# Fitting a minibinder to a nuclear transport factor 2 family protein

The target, a nuclear transport factor 2 family protein from Labrys, poses a problem of mixed chemistry. Acidic and basic side chains lie beside hydrophobic ones on its strands and loops, so a binder must cover nonpolar surface while accommodating both charges.

Target sequence: MSHATANKAILENAYRRWNETRGDSVEELLDICAEEILWGSLAGGVKPLAFTAKAVGKSDVRNYFEGLLAAWSMNYYNVDYFVAEDDRVVVVGSTKWTNKQTGKACETPKTDIWRFRDGRAIEFFEYYDTAQILDAAKP

Starting binder: SSIDLERASLDELVEVLKERLGLSPDKIARVSVRSALARRGLDTSVKPTAEEFFADPEEAARAIREFIEERADSLGLRVQ

Structure prediction before any mutation:
Amino acid sequence: MSHATANKAILENAYRRWNETRGDSVEELLDICAEEILWGSLAGGVKPLAFTAKAVGKSDVRNYFEGLLAAWSMNYYNVDYFVAEDDRVVVVGSTKWTNKQTGKACETPKTDIWRFRDGRAIEFFEYYDTAQILDAAKP
Amino acid sequence: SSIDLERASLDELVEVLKERLGLSPDKIARVSVRSALARRGLDTSVKPTAEEFFADPEEAARAIREFIEERADSLGLRVQ
């Protein structure tokens, strides 16, 4: 099995679980991460999305997920397809989350880029519509 | 931008991590040592302090250089 195929299979399982559990599979995602992972998010920590600030290492990634799940409930996470080449896997789909304080939902296209070394993710960056997320976070 | 990682001083390497990633000295020690261990297939459950890490500046520089080199594209750096 090629590295790209193996890395894709890891993420296929992780994203299926993420959707099935509606965000209760954080430990499974953390187990994919290398201790020194670089984890980025397009919102970049702008308030009220402070948890989206650059994360370095698994403890920061855990804080990202704690912030996410404290403020938002997942309605669904759908993957349309994966593109895997060499040490990278791109995950393309869409997701819908409802803000717990405002009750507003954001439905956005999503692209996540992962980079692996020896079966562990050393880089992650997520792209989505930050305007819709910020709008949903406003009362 | 470009960087000559082989000629960069320890201070210059540290500054790259501070500017691009906002890391404290303790965090620099932790990620650099853990990355070096992971690349060699060794246990990464260590928690080095900045004091311990920077006590050997040649090894500190080497560990930081390796971390940056592996992630140069993500850091927006062109390594020479």

All structures and effects here are computed, and none has been confirmed by experiment. Each candidate mutates the parent, the best binder so far.

## Candidate 1

What do K27Y in helix 2 and R71F in helix 4 do?

Prediction: Affinity is expected to fall sharply, and no reliable pose emerges. In the parent, K27 forms a salt bridge with target D60, and R71 with target E36. Neutral aromatics cannot replace these pairings, which may explain the loss.

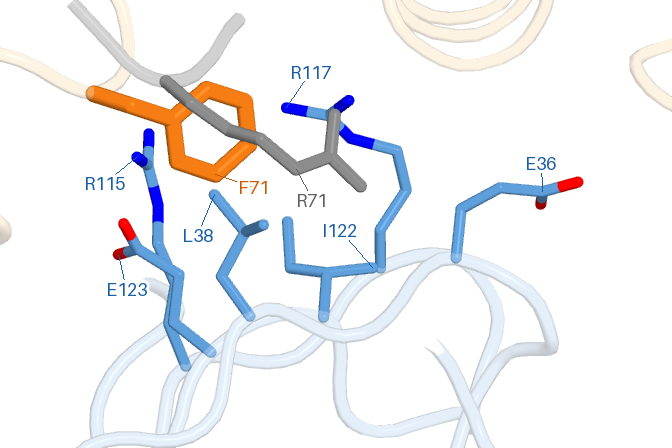
R71F near target E36, L38 and E123, with the old side chain gray, the new one orange and target residues blue. In every panel, a dashed line is a polar contact in that particular model; the text follows the consensus of the predictions, so the two can differ.

## Candidate 2

How does S35E with E70Y fare?

Prediction: Computed binding goes down. Y70 keeps a backbone hydrogen bond to target R115 but loses the salt bridge to target R117. The binder's new E35 takes over that bridge, though beside the target's acidic E36, so repulsion may contribute.

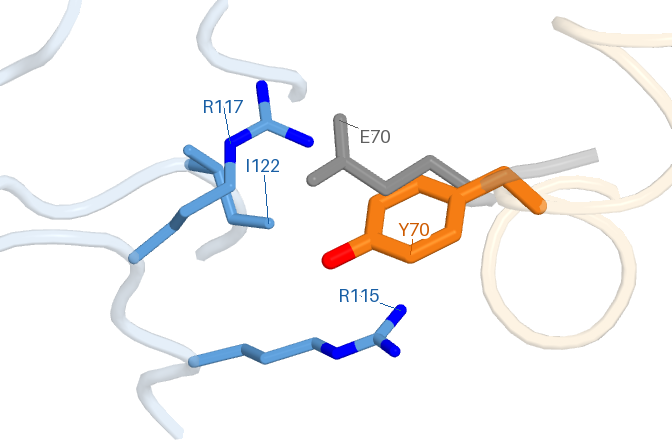
E70Y near target R115, R117 and I122.

## Candidate 3

What follows from K27V, F67R, R71T and S74R?

Prediction: The complex is predicted to be strongly destabilized, with no dependable placement. The salt bridges of K27 and R71 are sacrificed, along with F67's ring against target E36. No single mutation can be blamed.

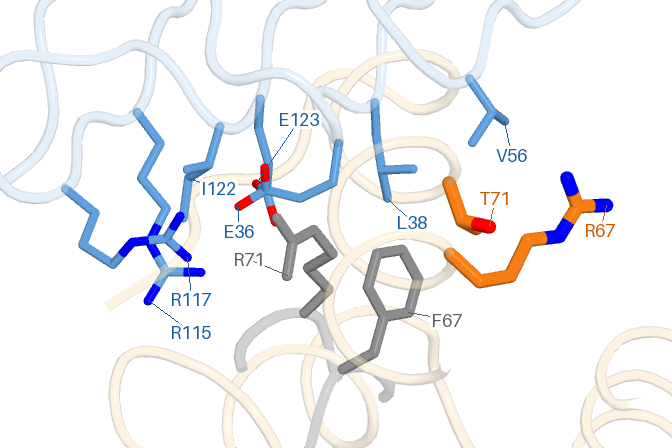
R71T and F67R on the parent's pose, near target E36, L38 and R117.

## Candidate 4

What about E70N and D73E, both in helix 4?

Prediction: Predicted affinity is much lower, and the pose is uncertain. D73 only grazes target R88, whereas E70 pairs with target R117 and rests against I122. Shortening and neutralizing E70 seems the likelier cause.

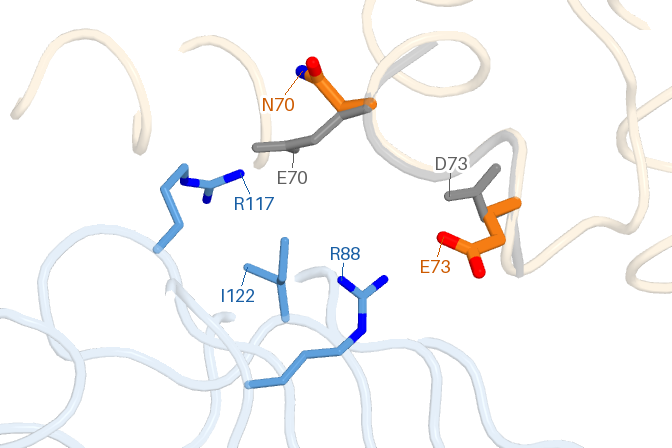
E70N and D73E on the parent's pose, near target R88, R117 and I122.

## Candidate 5

How do R34H and R71W affect binding?

Prediction: They are predicted to be highly deleterious, leaving the binder without a clear position. The replaced arginines pair with target E35 and E36, respectively, and largely uncharged rings probably complement that acidic loop poorly.

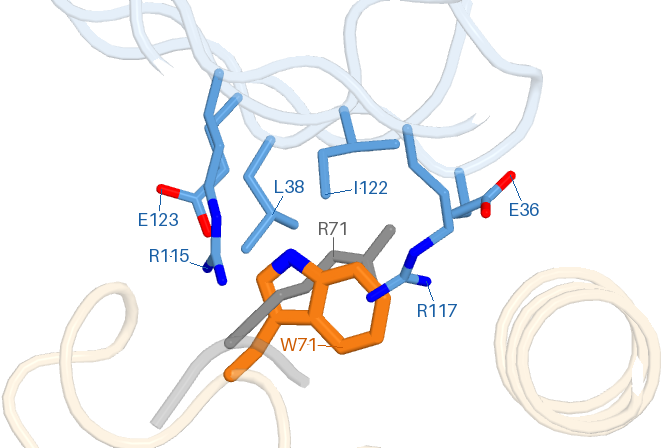
R71W near target E36, L38 and R117.

## Candidate 6

What happens with L21A, T44I, E70Y and D73S?

Prediction: Computed binding drops steeply, and no trustworthy pose remains. T44 and D73 are peripheral. More plausible causes are the trimming of L21, which covers target L38 and V56, and the loss of E70's charge.

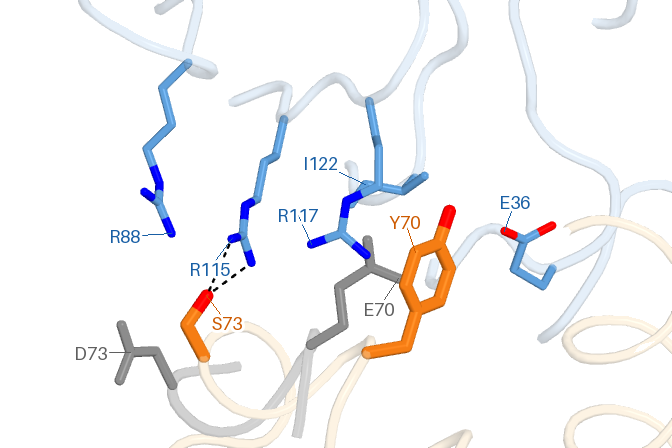
E70Y and D73S near target R88, R115 and R117.

## Candidate 7

Where do L23F, R39D, T44N and R71D lead?

Prediction: They are expected to reduce affinity greatly, with the pose unresolved. R39D could relieve repulsion from target R117, but R71D would put an acid near target E36. L23F also enlarges a side chain resting on target V56.

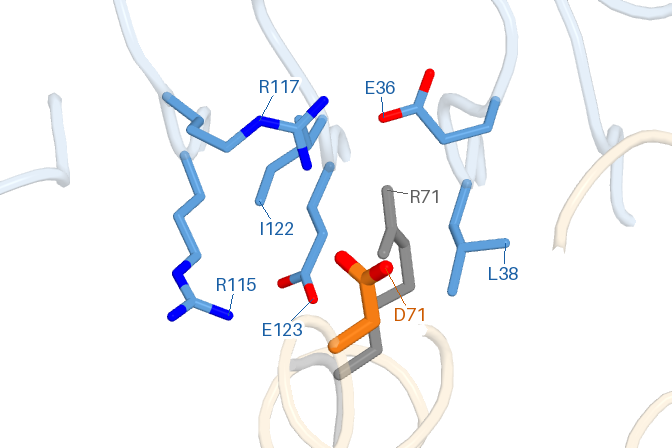
R71D on the parent's pose, near target E36, R117 and E123.

## Candidate 8

What is the effect of L21F in helix 1 with S35N in helix 2?

Prediction: Predicted affinity is far lower, and no convincing arrangement appears. Phenylalanine may fit poorly where L21 meets target L38 and V56, although S35N, beside target E36, could also matter.

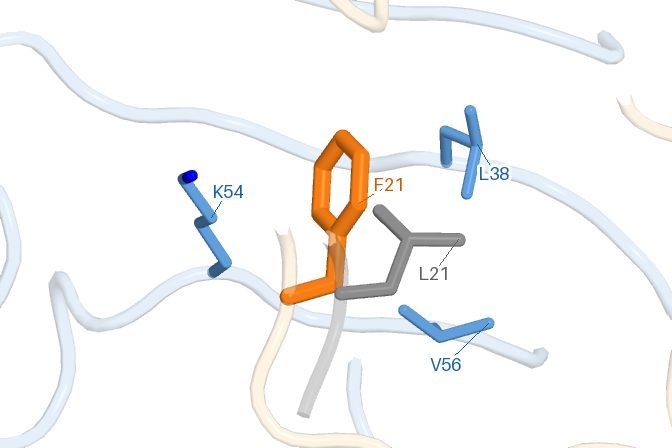
L21F near target L38, K54 and V56.

## Candidate 9

What do S35N, R62A, S74R and Q80S do?

Prediction: They are expected to enhance affinity, and this candidate becomes the parent. R74 trades serine's hydrogen bond to target E123 for packing against target L38 and F125, plausibly because of its longer hydrocarbon stem. N35 adds a hydrogen bond to target R117, while positions 62 and 80 make no lasting contact. Credit cannot be assigned individually.

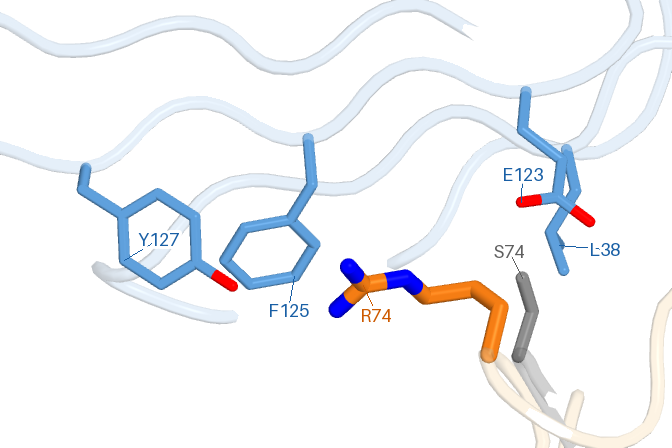
S74R near target L38, E123 and F125.

## Candidate 10

How does the reversion N35S fare with R71H?

Prediction: Computed binding goes up substantially, making this the new parent. H71 gives up the salt bridge to target E36 but escapes the like charge of target R117. It nestles against target L38, I122 and E123, hydrogen bonding to the last. R74 now hydrogen bonds to the target backbone at L38 and F124.

A compact polar ring may suit this spot, although the reversion, which drops the hydrogen bond to target R117, could share the credit.

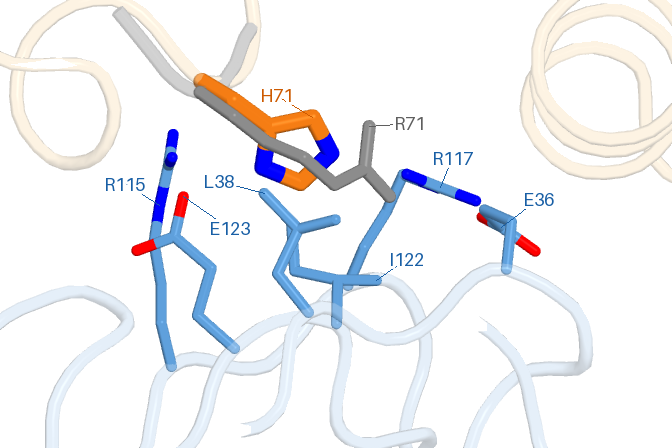
R71H near target L38, R117, I122 and E123.

## Candidate 11

What comes of L13I, S35N, E52A and R74S?

Prediction: Predicted affinity is much lower. S74 only brushes target L38 and E123, losing arginine's backbone hydrogen bonds and its packing on target F125. That loss probably outweighs N35's restored hydrogen bond to target R117. Positions 13 and 52 lie outside the interface.

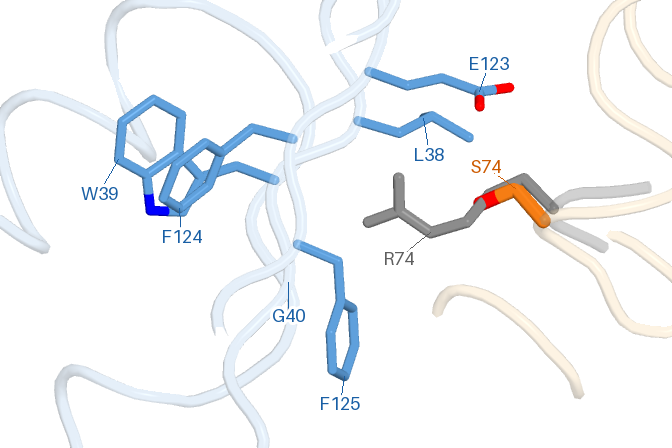
R74S near target L38, E123, F124 and F125.

## Candidate 12

How about S35H, E70Q, H71R and D73Q?

Prediction: The set is predicted to destabilize the complex severely, and no pose is credible. Glutamine lacks E70's charge for target R117, while arginine replaces the ring lying against target I122 and E123. Both could contribute.

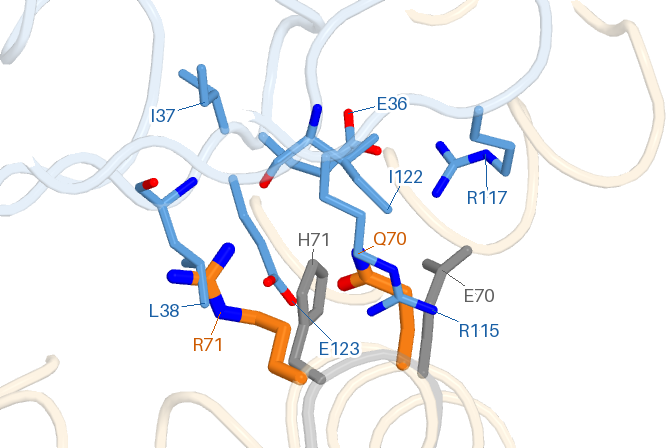
H71R and E70Q on the parent's pose, near target R117, I122 and E123.

## Candidate 13

What results from L21N, R34W, A38G and D73N?

Prediction: Computed binding falls a long way, with no reliable placement. Among the replaced binder residues, only L21 makes firm contact, on target V56. A polar substitute may weaken that packing, and glycine may loosen helix 2.

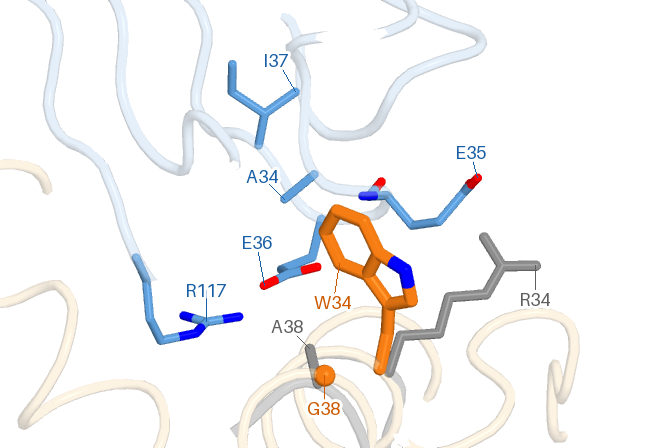
R34W and A38G on the parent's pose, near target E35, E36 and R117.

## Candidate 14

What do R20L, L23P, E70A and R74M do together?

Prediction: They are predicted to be strongly deleterious, leaving the pose undefined. Alanine cannot pair with target R117, and methionine lacks arginine's side-chain hydrogen-bond donors. Proline may also distort the binder loop touching target V56.

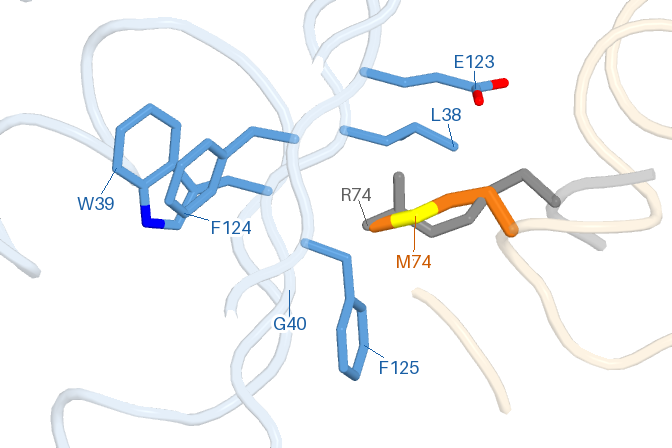
R74M near target L38, F124 and F125.

## Candidate 15

How does L23I with K27W perform?

Prediction: Affinity is expected to drop markedly, and the binder shifts to another pose. Both positions leave target V56: I23 skims target T111, while W27 lies against target P109, Y127, Y128 and D129. Losing lysine's salt bridge to target D60 may help release the original arrangement.

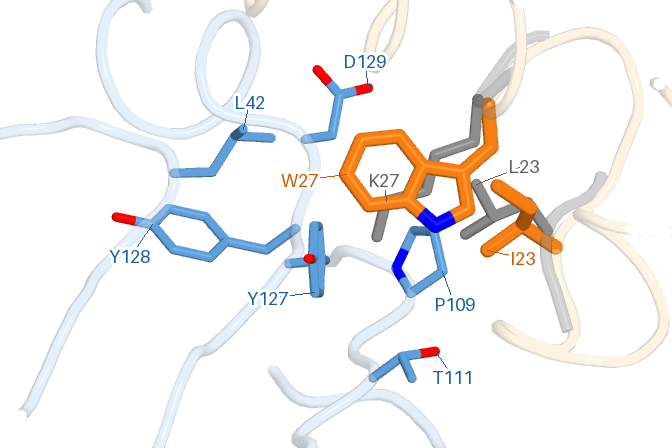
K27W and L23I near target P109, T111 and Y127, with the parent overlaid on the new pose.

## Candidate 16

What follows from S32V, H71R, R74S and S80Q?

Prediction: Predicted affinity is far lower. R71 regains its bridge to target E36 but again sits near the positive target R117. S74 hydrogen bonds to target E123 without reaching the F124 backbone or F125. Since positions 32 and 80 have no persistent contacts, the reversions at 71 and 74 are the likely cause.

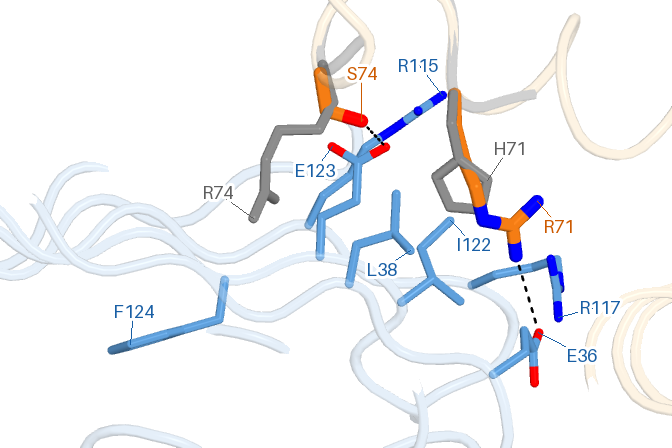
H71R and R74S near target E36, L38, R117 and E123.

## The resulting design

Candidate 10 is best overall, carrying R62A, R71H, S74R and Q80S. Its modelled interface is confident, and its predicted affinity is far above the starting binder's.

Final binder: SSIDLERASLDELVEVLKERLGLSPDKIARVSVRSALARRGLDTSVKPTAEEFFADPEEAAAAIREFIEEHADRLGLRVS

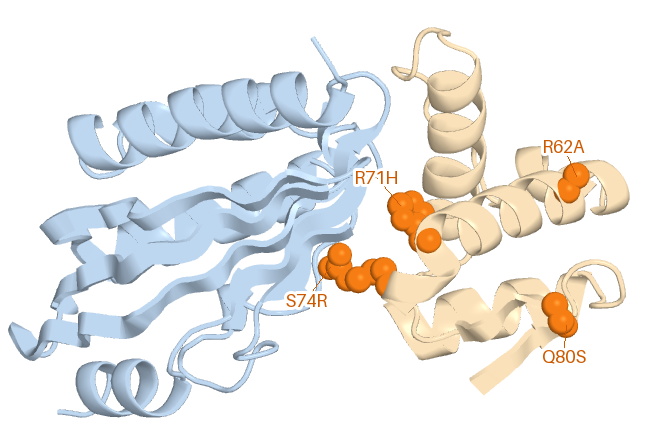
The final complex, with the target pale blue, the binder pale orange and side chains differing from the start as orange spheres.

## What this target wants

The predictions favor a helix 4 with an acid at 70 for target R117, a compact polar ring at 71 against target L38, I122 and E123, and a long hydrogen-bond donor at 74 reaching the target backbone at L38 and F124. They also favor keeping the binder's L21 and L23 on target V56, and K27 paired with target D60.

They disfavor neutralizing position 70, shortening 74 in the final design, and placing bulky aromatics at 21, 23, 27 or 71. Because every candidate combines mutations, these preferences for individual positions remain inferences.